A methionine on a helix of the target, a SnoaL-like domain-containing protein from Xylariomycetidae, lay at the heart of this site, its flexible, nonpolar side chain touching several binder residues. Every structure and binding change described here was predicted computationally rather than observed.

Target sequence: MASSYDIQTYLLDKSNIEDTIHKQVLYYDLQYAEGLEEEVYTSECVIDYTAMFGGEPITFKSREWAEDVTNLIKKFDHAQHYASGVVVRLPQPGPKAVRPSTVTAIGNGGAHMVRQAAEGGPITHNGGRAEYEVVRVPELEEKGENPWRIRVQKIIPIWADGNLRVMEVMSESKIMPK

Starting minibinder sequence: MVEIELAGQKFSLTEEQADLIIELADEGDSPADKFLISFVLVIAGFNAADLSDEGIEELAEKLRNR

This is the structural model for those sequences.
């Protein structure tokens, strides 16, 4: 039987989901693979670049993804990712509302990147939309931790500026189709 | 703007985007070239579901002849 969704639980869920999403972009740039694995993603996560490549989303063990993406970030002289305008699609609280265990969130995302070795100039930046499915992990909640983890992350590029060849090293990622 | 059709989709490229696609296609089919072509196309609004090596070469030829 579903319990009501009170406003305090709603506010905490919203705050925790937003924190998880902001950790994702921060830990990319900190190259903090352990944090991505343990604090950001579920143990298996889906990384969806089908907007760029078509095909199917790729399922990773979170450690494999955390290592792949942080190894990519190391290839830049500097990188700074951001997430902003995050909308967490929680139901409004109330006596008939049911606290969800899976939530979608949507935000603006992008990065500024510098690679001095790039032919044509060292600077690029891009932006787009990120779409997330986050899930609540009861075991983490029982321990008094933020229980929300990203299970699916879809990247939808919208624009870029500067020298796109700065980003050519991204082709070394396991997200590339064969 | 350069108007183009590929895989049943109509979209527009800037002259700079068109020139970059031609340059990348002329370099061959390395993973880096494919990544960058896909990036340019998606920001131009192309849905990548049906892009193939043959489609990339068709696009480059259309752009060379614009």
């Amino acid at each position: 039987m579903a319990s009501s969704y009170d406003i305090q639980t709603y506010l905490l869920d919203k705050s925790n989901i937003e924190d998880t999403i902001h950790k994702q972009v921060l830990y990319y740039d900190l190259q903090y693979a352990e944090g991505l694995e343990e604090e950001v993603y579920t143990s298996e996560c889906v990384i969806d670049y089908t907007a760029m490549f078509g095909g199917e989303p790729i399922t990773f063990k979170s450690r494999e993804w955390a290592e792949d993406v942080t190894n990519l970030i190391k290839k830049f002289d500097h990188a700074q990712h951001y997430a902003s305008g995050v909308v967490v699609r929680l139901p409004q609280p109330g006596p008939k509302a049911v606290r969800p265990s899976t939530v979608t969130a949507i935000g603006n995302g992008g990065a500024h990147m510098v690679r001095q070795a790039a032919e044509g100039g060292p600077i690029t930046h891009n932006g787009g939309r990120a779409e997330y499915e986050v899930v609540r992990v009861p075991e983490l909640e029982e321990k008094g931790e933020n229980p929300w983890r990203i299970r699916v992350q879809k990247i939808i590029p919208i624009w870029a500026d500067g020298n796109l060849r700065v980003m050519e090293v991204m082709s070394e990622s396991k997200i590339m189709p064969k | 703007m350069v108007e183009i059709e590929l895989a049943g989709q109509k979209f527009s490229l800037t002259e700079e985007q068109a020139d970059l696609i031609i340059e990348l296609a002329d370099e061959g089919d390395s993973p880096a070239d494919k990544f960058l072509i896909s990036f340019v196309l998606v920001i131009a609004g192309f849905n990548a579901a049906d892009l193939s090596d043959e489609g990339i070469e068709e696009l480059a030829e259309k752009l060379r002849n614009r």

That methionine was M52. From the binder's second helix, F35, S38, F39 and V42 rested against it, as did A48 from a loop. I43 lay on the target strand spanning P157 to W159, while E23 and E27, in the binder's first helix, formed salt bridges with target R165. Each mutant was compared with its parent, the best design up to that point.

## Positions 31, 39 and 48

P31W+F39V+A48W was predicted to bind much worse, and no reliable complex emerged. Binder F39 had reached target M52, N126, P157, A160 and M167, a span probably too wide for valine. The tryptophans, replacing a peripheral proline and a small loop residue, may also have crowded the interface.

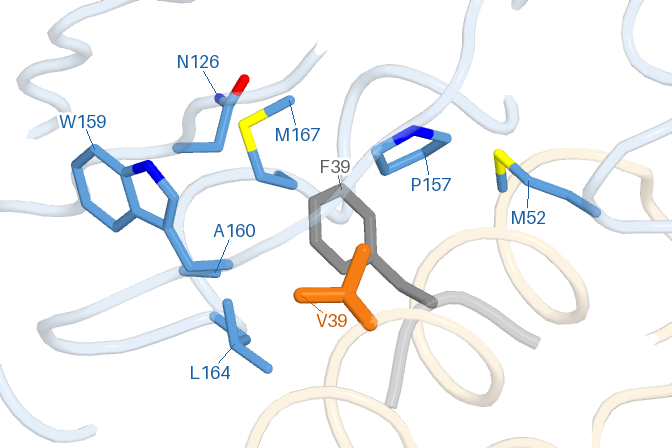
Binder mutation F39V near target M52, P157 and M167, with the old side chain gray, the new one orange and target residues blue. The close-ups each come from a single predicted structure, whose polar contacts are dashed; the text follows the consensus of the predictions, so the two can differ.

## Positions 38 and 49

With S38A+A49D, predicted binding was stronger. A38 kept serine's contacts with target M52 and F53, and alanine plausibly suited both this nonpolar surface and its own helix better. In the loop, D49 brushed target G55 as well as G54. The two contributions could not be separated, and this mutant became the parent.

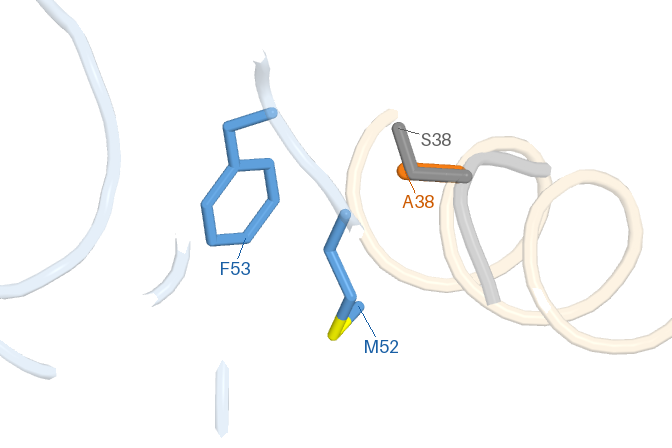
S38A beside target M52 and F53.

## Positions 24, 31 and 32

Predicted affinity decreased sharply for L24F+P31K+A32D. F24 made closer contact with target R165, and K31 remained peripheral. D32 hydrogen-bonded to target S171, as the alanine's backbone had, but brought a negative charge near target E168, a likely source of repulsion. Binder L20 also lost target L164.

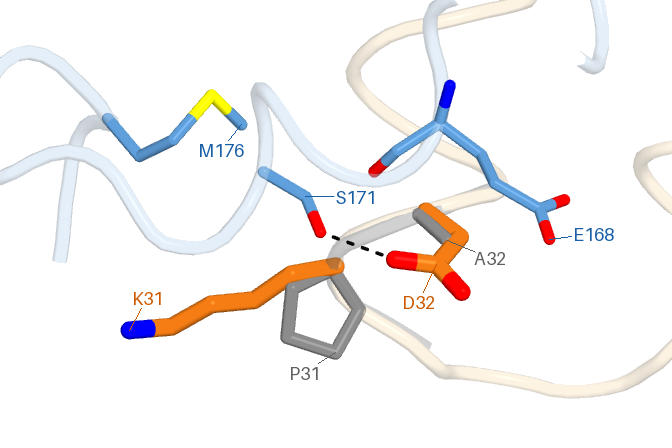
A32D and P31K near target E168, S171 and M176.

## Positions 27 and 48

E27H+A48V gave much weaker predicted binding. V48 still met target M52 and F53, but H27 found no stable partner, so losing the R165 salt bridge was the likelier cause. Binder A32 and F35 also lost their contacts with target S171.

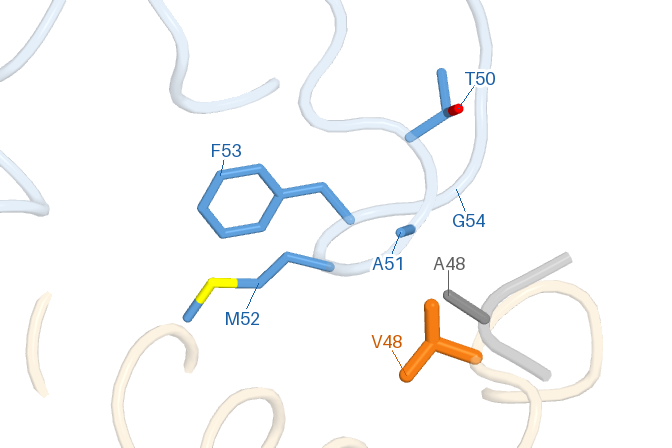
A48V beside target M52, F53 and G54.

## Positions 38, 43 and 49

A38S+I43V+D49A was predicted to bind worse. It reversed both inherited mutations and shortened the helix residue lying on target P157, I158 and W159. The contacts changed too little to explain the result, although it agreed with a benefit from the A38 and D49 pair.

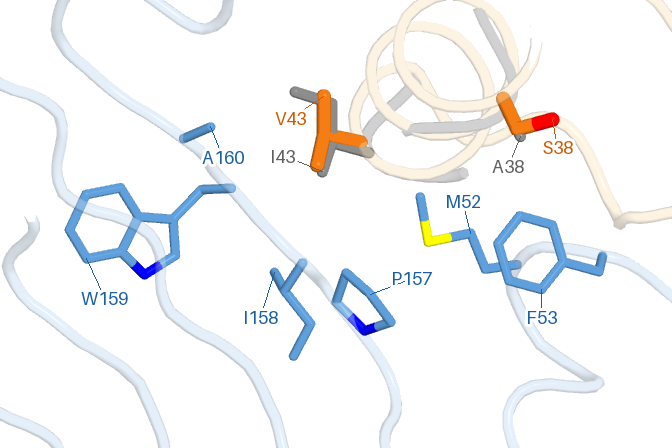
I43V and A38S near target M52, F53 and P157 to W159.

## Positions 27 and 39

For E27Q+F39H, predicted affinity decreased steeply. Uncharged Q27 only grazed target R165. H39 retained target M52 and L164 but lost N126, P157 and A160, suggesting that a smaller, polar ring filled this largely nonpolar site poorly.

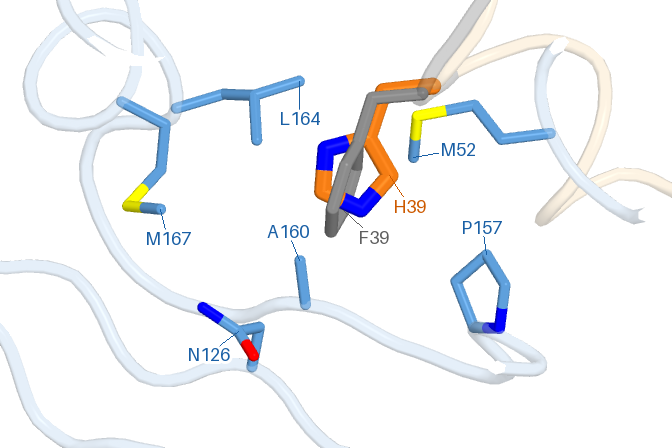
F39H among target M52, N126, P157, A160 and L164.

## Positions 31, 35 and 39

P31L+F35R+F39V made predicted binding far weaker and left the binder's placement uncertain. Both interface phenylalanines were removed. F35 had lain among target F53 and several methionines, where a charged arginine would probably be costly to bury.

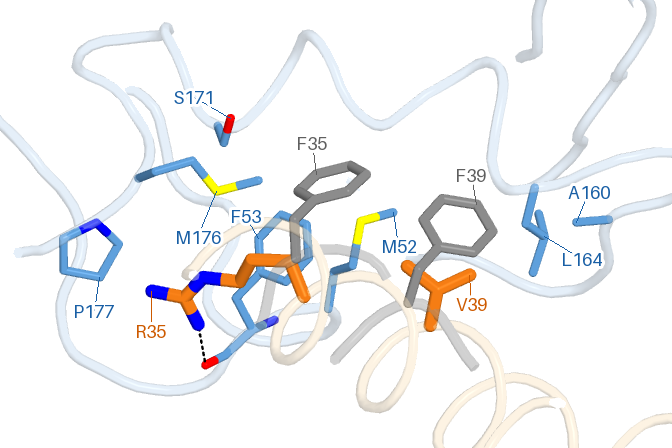
F35R and F39V near target M52, F53, L164 and M176.

## Positions 23 and 35

E23T+F35I was predicted to bind much worse, without a dependable binding geometry. Threonine could not reproduce E23's salt bridge with target R165. Isoleucine kept position 35 hydrophobic but lacked the broad ring that had covered target M52, F53 and M170. Either loss could have been responsible.

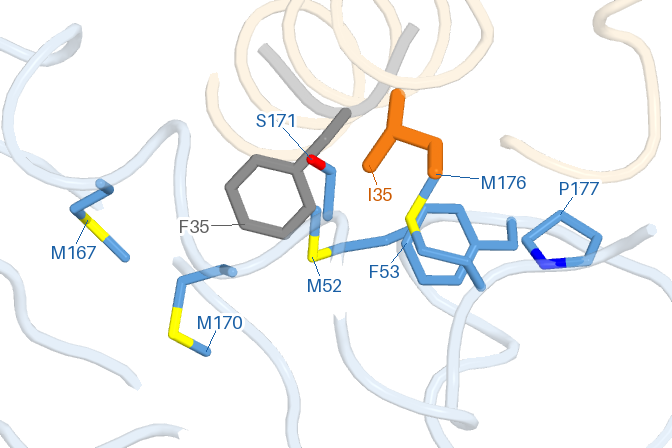
F35I near target M52, F53 and M170, with the mutant laid onto the parent's pose.

## Positions 32, 39 and 42

A large decrease in predicted affinity followed A32Q+F39V+V42D, and the complex could not be modelled with confidence. Besides enlarging A32 beside target S171 and removing the F39 ring, it put a carboxylate where V42 had met target A51, M52 and P157, none of which could offset a charge.

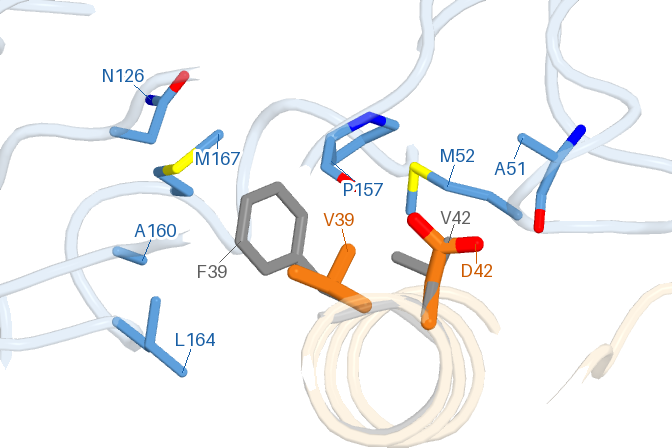
F39V and V42D near target A51, M52 and P157, with the mutant laid onto the parent's pose.

## Positions 17, 42 and 43

Predicted affinity increased with Q17H+V42A+I43T. In the first helix, H17 lightly touched target A160 and L164, whereas glutamine had no lasting contact. A42 gave up target A51 but kept M52 and P157, and T43 retained isoleucine's strand contacts. Smaller side chains may have let the second helix settle differently, since binder A32 gained target E168 and binder L36 gained M167. No mutation could be credited alone, and all three passed into the new parent.

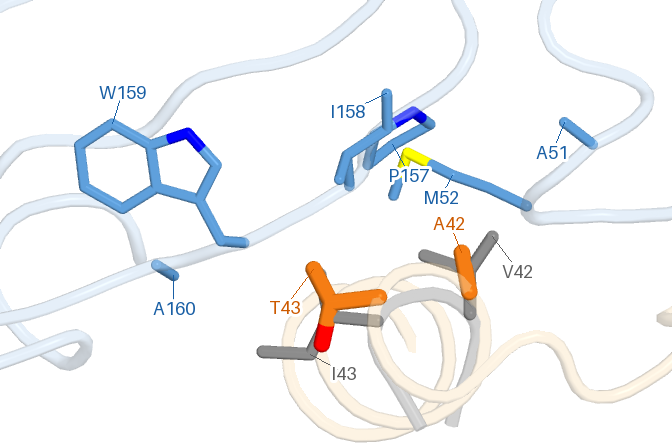
I43T and V42A against target M52 and P157 to W159.

## Positions 24, 32 and 39

L24V+A32L+F39A was predicted to bind far worse and yielded no trustworthy pose. L24 had only skimmed target R165, while leucine added bulk at position 32 beside target E168. Cutting F39 to a methyl group probably mattered most, by vacating the space between target M52, P157 and M167.

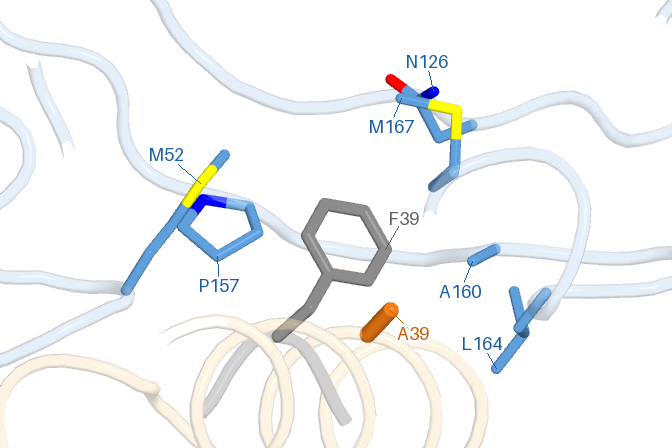
F39A among target M52, P157, A160 and M167.

## Positions 35 and 48

Predicted binding was much weaker for F35G+A48Q. G35 kept only faint contact with target F53 and M176, and glycine may also have loosened the helix. Q48 touched target M52 and G54 but no longer F53, so both mutations uncovered the same aromatic residue.

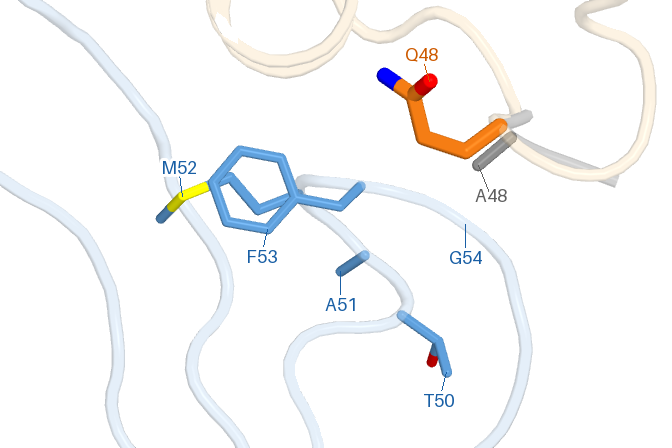
A48Q beside target M52, F53 and G54.

## Positions 24 and 32

L24Q+A32N decreased predicted affinity greatly. Q24 grazed target E168 instead of R165, and N32 left E168 for the fringes of M176 and P177. The binder appeared to shift: its E27 approached the like-charged target E168, its F35 lost F53, and its D49 lost the parent's hydrogen bond to the G55 backbone.

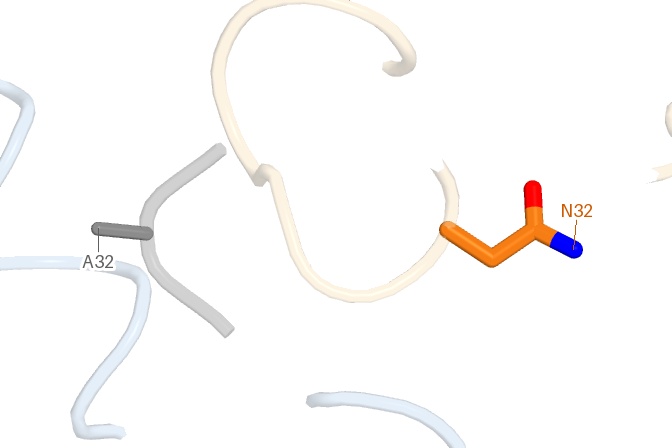
A32N, with the parent laid onto the new pose and no target residue close enough to draw.

## Positions 20 and 42

L20I+A42G was predicted to bind worse. I20 touched target L164 as leucine had, but G42 lost M52 and only brushed A51 and P157. Alanine's methyl group, or its greater helix-forming tendency, therefore seemed useful.

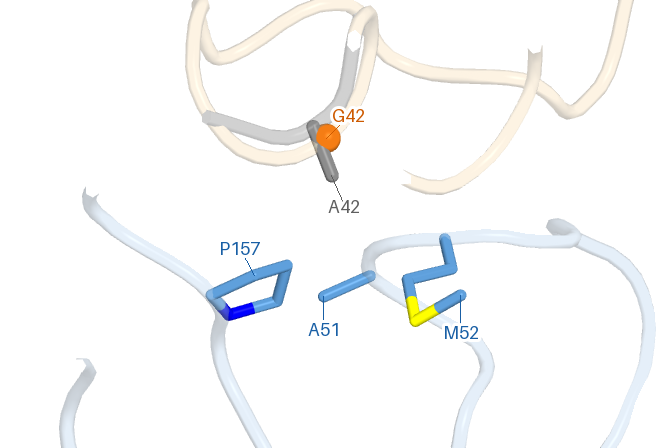
A42G near target A51, M52 and P157.

## Positions 16, 48 and 49

E16D+A48D+D49K weakened predicted binding. D16 lost a marginal contact with target G162. D48 no longer rested on target M52 and F53, as might be expected of a charge facing nonpolar groups, and K49 exchanged the hydrogen bond to G55 for packing against G54.

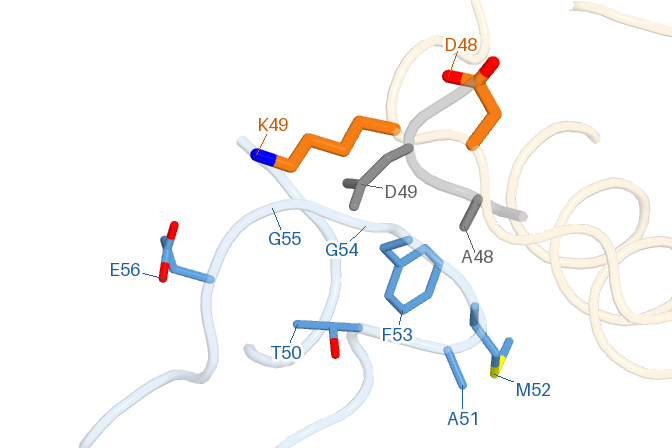
D49K and A48D beside target M52 to G55.

## Positions 20 and 27

With L20Q+E27S, predicted affinity decreased. Q20 still met target L164, though with a more polar side chain, and S27 lost the R165 salt bridge. Binder D33 paired with R165 instead and H17 hydrogen-bonded to the target A160 backbone, perhaps softening the loss, but binder E16 neared the like-charged target D161.

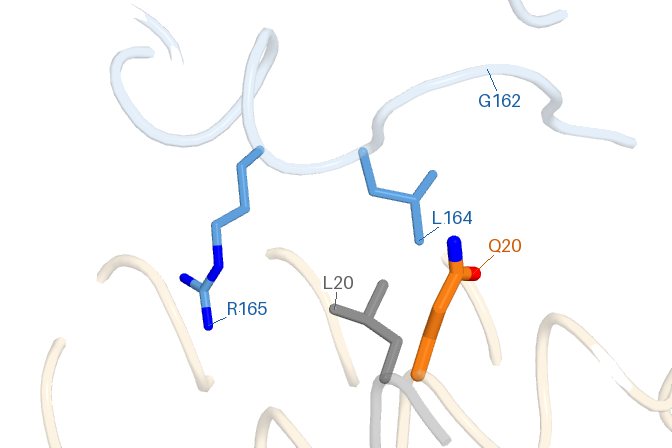
L20Q near target G162, L164 and R165.

## What the predictions favored

The best design carried Q17H+S38A+V42A+I43T+A49D. It was predicted to bind far better than the starting design, with a confidently modelled interface.

Final sequence: MVEIELAGQKFSLTEEHADLIIELADEGDSPADKFLIAFVLATAGFNADDLSDEGIEELAEKLRNR

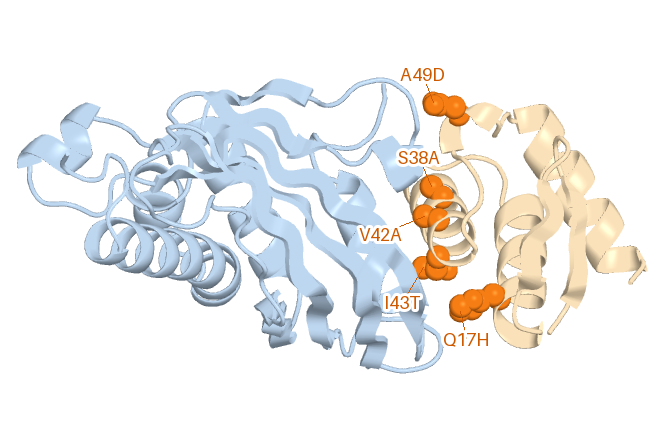
The final complex, with the target pale blue, the binder pale orange and side chains that differ from the start as orange spheres.

Because mutations came in groups, preferences at single positions remained inferences. The predictions favored phenylalanines at binder positions 35 and 39, covering the methionine-rich surface around target M52, and glutamates at 23 and 27, pairing with target R165. Every mutant that replaced one of these had weaker predicted binding. Leucines at binder positions 20 and 36 covered target L164.

Around these anchors, the predictions favored small side chains: alanine at binder positions 32, 38, 42 and 48, threonine at 43 against the target strand, and aspartate at 49 beside the target G55 backbone. They disfavored negative charge near target E168, charges facing M52 and F53, larger residues at 32 or 48, and glycine in place of the second helix's packing residues.